# Mutating an antibody Fv against TonB

The starting design was an antibody Fv that the model could not place on its target with any confidence. That target was the energy transducer TonB from Acetobacteraceae, possibly a single domain of it.

Target sequence: MAPPRPGCPDVIGYPAAERQRGVTGAVGLRLRVSDDGRVVEARIAQTSGDAALDEAAQRGIRRCRFVPALRDGVPVWGSRDYRVVFQLD

Starting design: VH: QVQLVQSGAEVKKPGASVKVSCKVSGYKVNWPPLHWVRQAPGKGLEWMGGFVDFFHKPIYAQKFQGRVTMTEDTSTDTAYMELSSLRSEDTAVYYCATVPPGIPSNFVLDPWGRGTLVTVSS VL: QSALTQPPSASGSPGQSVTISCTGTSSDVDRLGLVSWYQQHPGKAPKLMIYEVSGRPSGVPDRFSGSKSGNTASLTVSGLQAEDEADYYCSSSNEEDKREVFGTGTKVTVL

The predicted pose of the binder on its target:
Amino acid sequence: MAPPRPGCPDVIGYPAAERQRGVTGAVGLRLRVSDDGRVVEARIAQTSGDAALDEAAQRGIRRCRFVPALRDGVPVWGSRDYRVVFQLD
Amino acid sequence: QVQLVQSGAEVKKPGASVKVSCKVSGYKVNWPPLHWVRQAPGKGLEWMGGFVDFFHKPIYAQKFQGRVTMTEDTSTDTAYMELSSLRSEDTAVYYCATVPPGIPSNFVLDPWGRGTLVTVSS
Amino acid sequence: QSALTQPPSASGSPGQSVTISCTGTSSDVDRLGLVSWYQQHPGKAPKLMIYEVSGRPSGVPDRFSGSKSGNTASLTVSGLQAEDEADYYCSSSNEEDKREVFGTGTKVTVL
């Protein structure tokens, strides 16, 4: 799957120590997305159970670009829920 | 890669219930959002509901409120959809589907299970 | 919840273009939100073709394109090929109400 912008999993780095220890999980984030698609705020709504994974998701999601919400065809600010998954192959 | 393996076809009588399973491999069942969609023979796709709430509480389409129950079992990584008080118009293929990890949305469905045919006949 | 309106069928000759519309209703709270398009061949599960109005997943040819204007989204299939003959469904979602609705479906025939 290749979205038209950098993929969120590709820009959200898996912390090296946690990867080596086999730590996996999913982080639920509540985002505030600007009218140009930038993440201006990311709050942890559901922890993965691992603080390093939570922090990596929260920090890294700011490098993702989202399609902004539209009101009558005009980009507007909006909230977005997003889940970051850390999985090992 | 995520795979969704659904339970086999079922035949039910009106008034009965059916519980369709969807085993998730590649992820834990409660990590990606997971949705249920049905399709009556020769008809279109119909969203039934899904686990899109961070707090493990399903959201149901209004049409199915009161008749549908969706659950997840993290010990077996299996999602379930149970539809009660079956009628002949509930005859359909029932699909589970998840959200791909590279798309920042809770409602983009890829991949899909192969579907489970439920036939309701007297 | 109401289904989104699509034409029941569309057709074109190989190499031509077909455009499928997907329209929300004015009477619903379900204004056309973020739109996805799915392709379904007979006996198969749907396949994601377009997400978030115009995004194209990896492996989907660039002859598939999406757009939205007002309360109508469109899928255009250019350079039609025999394998494009299938049913196509739009869907709309709104993150605030956390619900999804599908369109009525369009059967595309390659003549």

All structures and binding outcomes described here were predicted by a model, not measured. The prefixes H: and L: mark the binder's heavy and light chains, each numbered sequentially, and unprefixed residues belong to TonB.

## L:D97E and L:R99T

Together, these CDR-L3 mutations were predicted to stabilize the complex, and the variant became the working design. The Fv now had a defined pose, yet neither L:Glu97 nor L:Thr99 made steady contact with TonB. The benefit may have been indirect and could not be assigned to either alone.

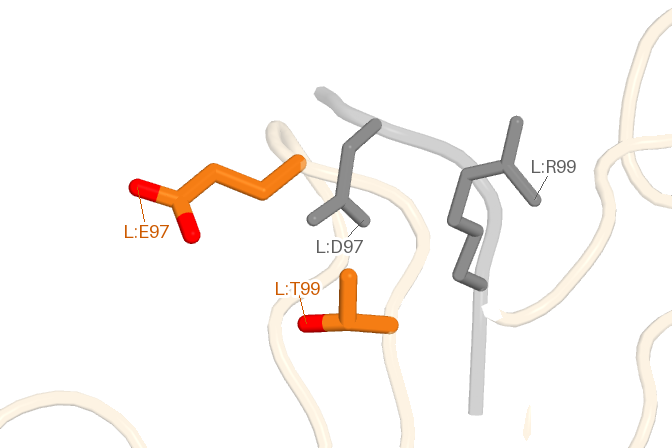
L:D97E and L:R99T, with old side chains gray and new ones orange; target residues, blue in close-ups, are too distant to appear. Only one of the repeated predictions is pictured each time, with dashes for its possible hydrogen bonds; some don't hold up in repeat predictions, and the text doesn't count them.

## H:Y27V

H:Y27V left predicted binding about the same and was not kept. In CDR-H1, H:Tyr27 had packed against Val85 and Gln87, whereas the smaller valine reached only Gln87. Elsewhere, a new salt bridge from L:Glu96 to Arg80 may have helped offset the loss.

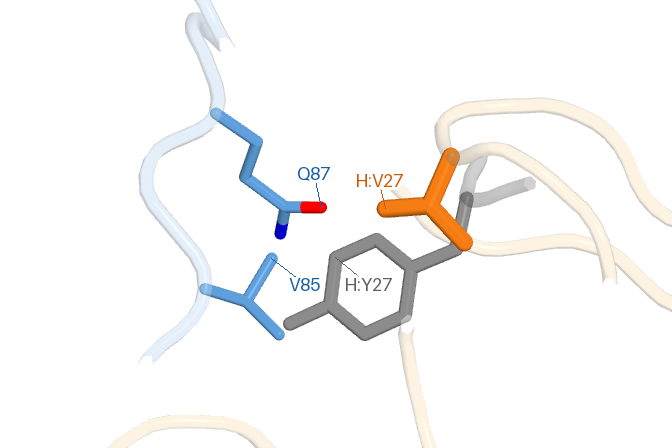
H:Y27V beside Val85 and Gln87.

## L:V29S

The L:V29S variant was predicted to bind more weakly and was dropped. L:Val29 had no steady target contact, yet serine left the pose uncertain. Valine may have supported the shape of CDR-L1.

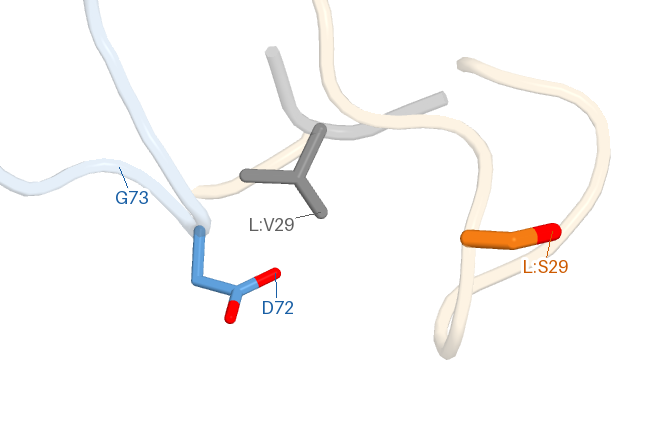
L:V29S, overlaid on the earlier pose, near Asp72 and Gly73.

## L:G33N

By the score, L:G33N made little difference, so the working design stood. Glycine in CDR-L1 had only grazed Val67, while asparagine packed against Val67 and Leu70 and hydrogen-bonded to the Pro68 backbone. However, the backbone hydrogen bond from H:Gly26 to Gln87 disappeared, possibly cancelling the gain.

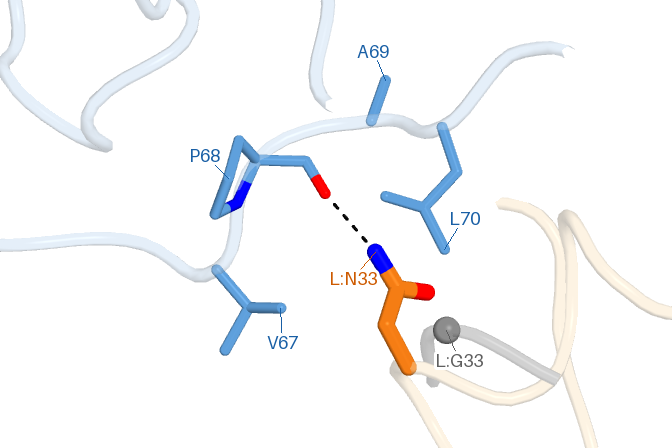
L:G33N with Val67, Pro68, Ala69 and Leu70.

## H:Y27I and L:G33D

This pair made binding less likely, by the model, and was discarded. Isoleucine replaced the ring lying against Val85 and Gln87, aspartate put a charge where glycine had brushed Val67, and no reliable pose remained. Other substitutions had been tolerated at both sites, so the cause was unclear.

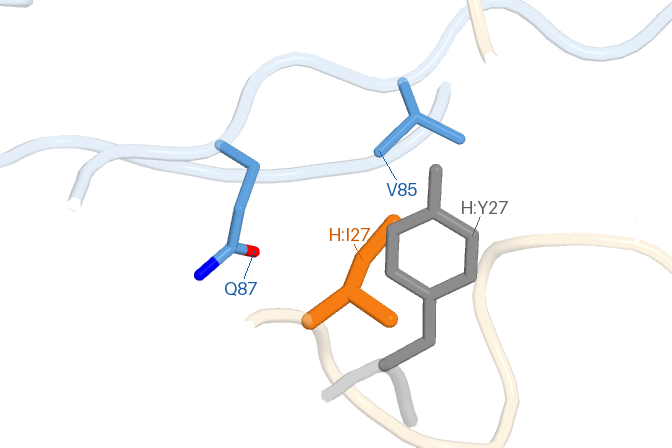
H:Y27I beside Val85 and Gln87.

## H:N30W

H:N30W was predicted to destabilize the complex severely and was rejected. H:Asn30 in CDR-H1 had lightly touched Arg83; with tryptophan, the Fv could not be placed confidently. The large indole may not have fitted so near the target's strands.

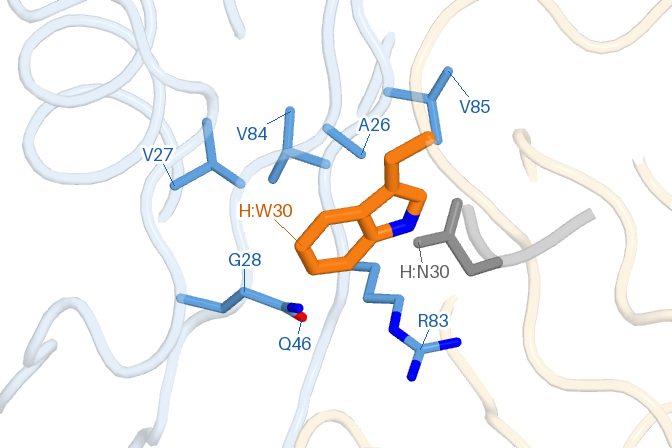
H:N30W, overlaid on the earlier pose, near Ala26 to Gly28, Gln46 and Arg83 to Val85.

## H:G102W and L:E96T

The variant with H:G102W and L:E96T was inferior by the score and was set aside. H:Gly102 in CDR-H3 had skimmed Gly7, Cys8, Pro9 and Tyr82, and L:Glu96 in CDR-L3 had hydrogen-bonded to the Ser79 backbone. Crowding by tryptophan or loss of that bond could explain why the pose became uncertain.

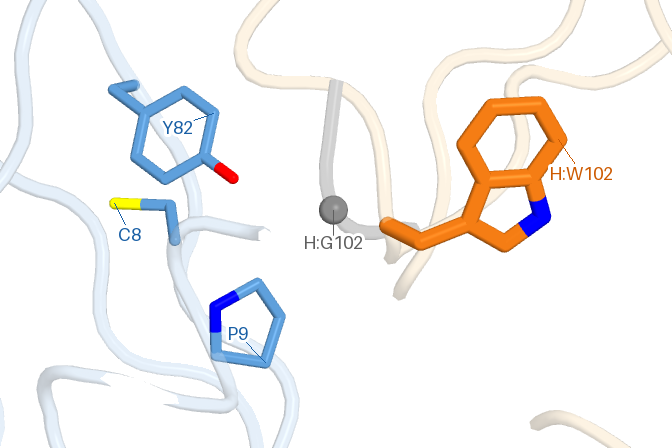
H:G102W with Cys8, Pro9 and Tyr82.

## H:G26V and H:F54M

Far weaker binding was predicted for H:G26V with H:F54M, and neither was retained. The H:Gly26 backbone had bonded to Gln87, while H:Phe54 in CDR-H2 had covered Gly28, Leu29, Asp81, Tyr82 and Arg83. The variant lacked a dependable pose. Valine restricts the backbone and methionine lacks a flat ring, so either could have been responsible.

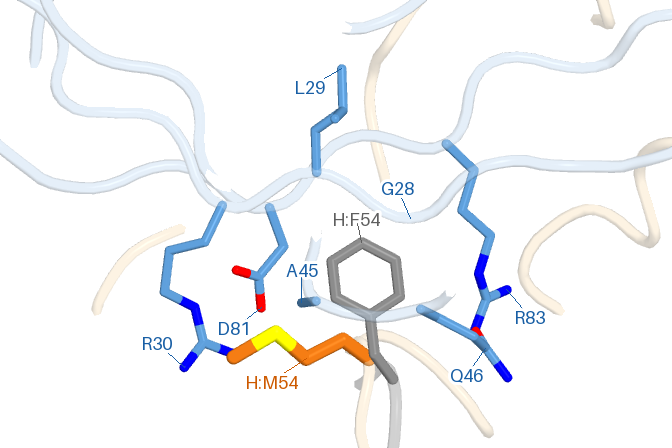
H:F54M, overlaid on the earlier pose, near Gly28 to Arg30, Ala45, Gln46, Asp81 and Arg83.

## H:P32L

The H:P32L variant was predicted to bind more tightly and became the working design. Proline in CDR-H1 had made only glancing contact with Arg83. Leucine packed against Val85 and formed a backbone hydrogen bond to Arg83, as H:Trp31 lost its own. Unlike proline, leucine has a backbone NH and more freedom of rotation, which may have helped the loop settle against this strand.

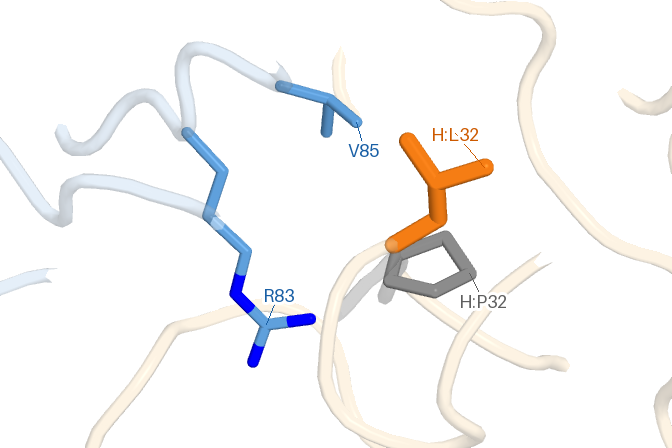
H:P32L beside Arg83 and Val85.

## L:L34Y

L:L34Y was predicted to stabilize the complex further and was carried forward. Leucine in CDR-L1 had rested against Val67, whereas tyrosine packed against Arg80, plausibly because an aromatic ring suits arginine's flat, charged end. The heavy chain also adjusted. H:Asn106 exchanged a bond to the Asp81 backbone for hydrogen bonds to the Asp81 and Arg83 side chains, and H:Leu32 packed against Arg83 instead of bonding to it.

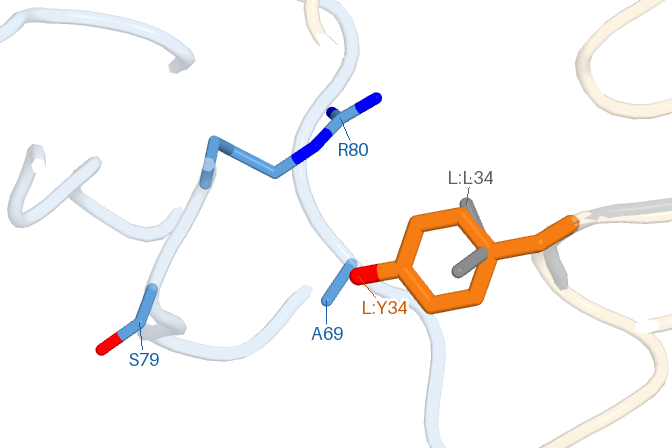
L:L34Y, with the earlier binder overlaid on the new pose, near Ala69, Ser79 and Arg80.

## H:W31D

By the model, H:W31D made binding much less likely, and it was rejected. Tryptophan in CDR-H1 had spread across Thr24, Gly25, Ala26, Val85 and Gln87. Aspartate scarcely reached Ala26, Arg83 and Val85, and the pose shifted. A small, charged side chain was probably a poor cover for this largely nonpolar patch.

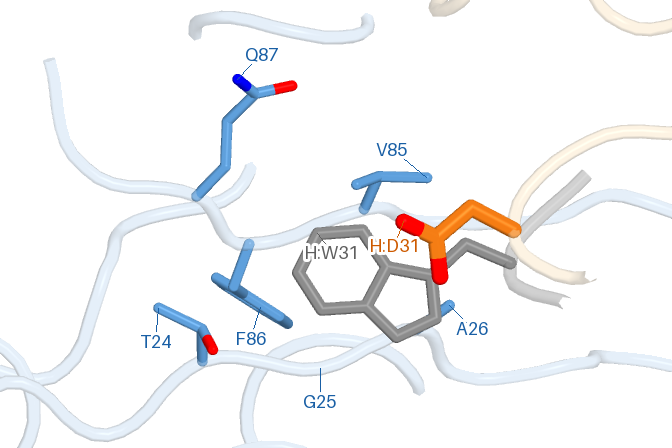
H:W31D with Thr24 to Ala26 and Val85 to Gln87.

## H:G102K and L:S54A

This combination was inferior by the score and was not adopted. Lysine formed a salt bridge with Asp10 that glycine could not, while position 54 in CDR-L2 had no steady contact before or after. However, H:Leu32 and H:Pro33 lost their packing against Arg83, and H:Asp53 its salt bridge to Arg30. The peripheral gain apparently did not repay these central losses.

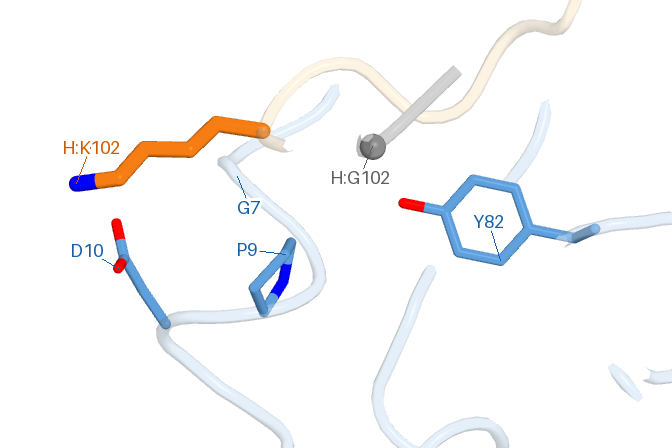
H:G102K with Gly7, Pro9, Asp10 and Tyr82.

## H:Y27Q

H:Y27Q was predicted to weaken binding, so tyrosine stayed. Glutamine hydrogen-bonded to Gln87 in place of packing against Val85 and Gln87, and H:Asn106 lost its bond to Asp81. Since valine had been tolerated in an earlier working design, nonpolar character may have mattered more than size here.

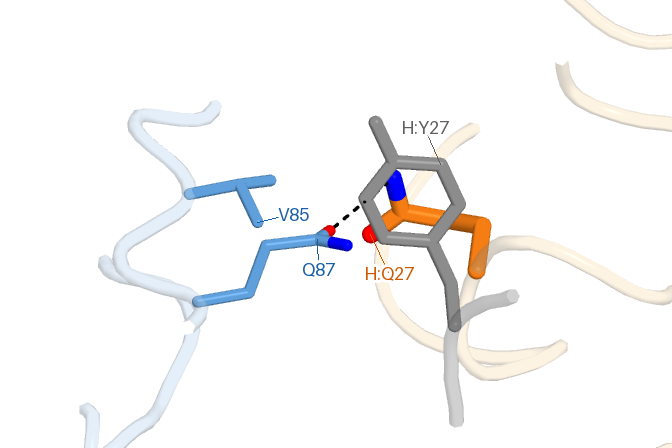
H:Y27Q beside Val85 and Gln87.

## H:P33A and H:G102S

A large destabilization was predicted for this pair, which was discarded. H:Ser102 packed against Pro9 and made a backbone hydrogen bond with Cys8, but H:Ala33 lost proline's packing against Arg83. The contacts of H:Leu32 with Arg83, H:Asp53 with Arg30 and H:Phe54 with Gly28 also vanished. Removing the rigid proline may have loosened CDR-H1, although its effect was not isolated.

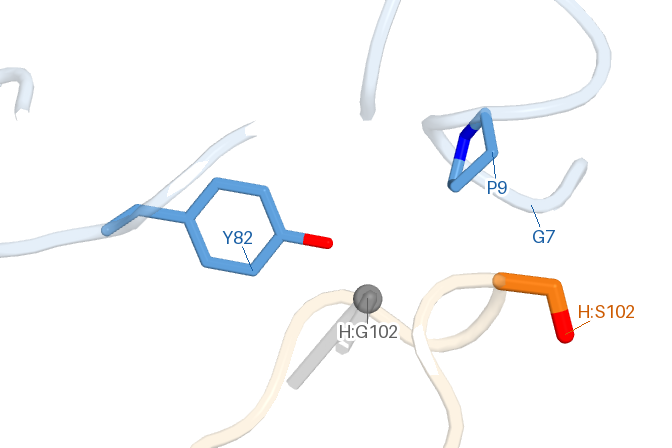
H:G102S with Gly7, Pro9 and Tyr82.

## L:V29Y

With L:V29Y, binding was less likely by the model, and the working design was unchanged. Valine had barely reached Asp72, whereas tyrosine packed against Asp72 and Gly73, but H:Asp53 and H:Phe54 both lost contact with Arg30. As serine had also fared worse, valine's compact nonpolar shape may have suited the loop.

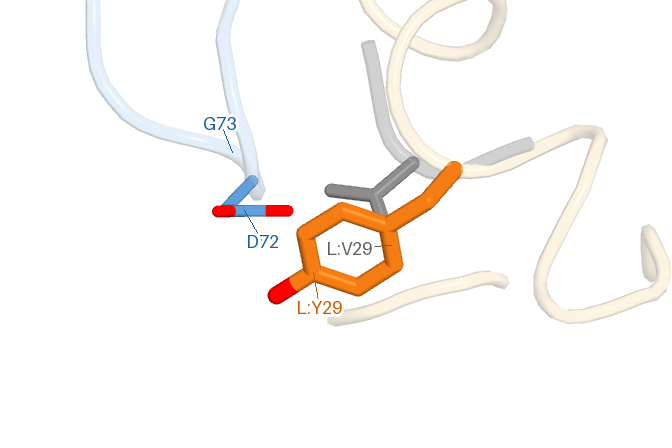
L:V29Y, with the earlier binder overlaid on the new pose, near Asp72 and Gly73.

## The final design

The best design combined L:D97E, L:R99T, H:P32L and L:L34Y. It was far superior to the start by the score, although its predicted interface was only moderately confident.

Final design: VH: QVQLVQSGAEVKKPGASVKVSCKVSGYKVNWLPLHWVRQAPGKGLEWMGGFVDFFHKPIYAQKFQGRVTMTEDTSTDTAYMELSSLRSEDTAVYYCATVPPGIPSNFVLDPWGRGTLVTVSS VL: QSALTQPPSASGSPGQSVTISCTGTSSDVDRLGYVSWYQQHPGKAPKLMIYEVSGRPSGVPDRFSGSKSGNTASLTVSGLQAEDEADYYCSSSNEEEKTEVFGTGTKVTVL

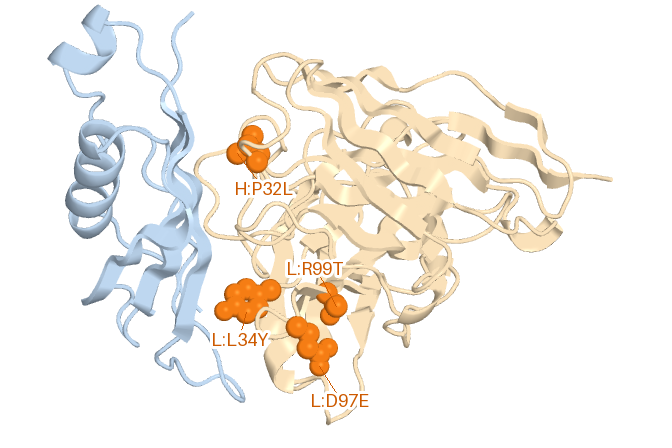
The final complex, with TonB pale blue, the binder pale orange and the mutated side chains as orange spheres.

The predictions favored a binder that gripped the strand running through Arg80 to Val85. Large aromatics covered its surroundings, with H:Trp31 and H:Tyr27 near Val85 and Gln87, and H:Phe54 across Gly28 to Arg30. Nonpolar H:Leu32 and H:Pro33 lay against Arg83, and L:Tyr34 against Arg80. In CDR-H3, H:Pro104 and H:Ser105 supplied backbone hydrogen bonds, and polar H:Asn106 bridged Asp81 and Arg83. Opposite charges paired H:Asp53 with Arg30, L:Glu52 with Arg80 and L:Lys98 with Asp81.

The predictions disfavored a small, charged residue at H:Trp31, a polar one at H:Tyr27, bulk at H:Asn30, and both replacements of L:Val29. Keeping H:Gly102 also looked safer, though it was only ever mutated alongside another residue. Above all, they argued against gaining contacts with outlying loops at the expense of those with Arg30 and Arg83.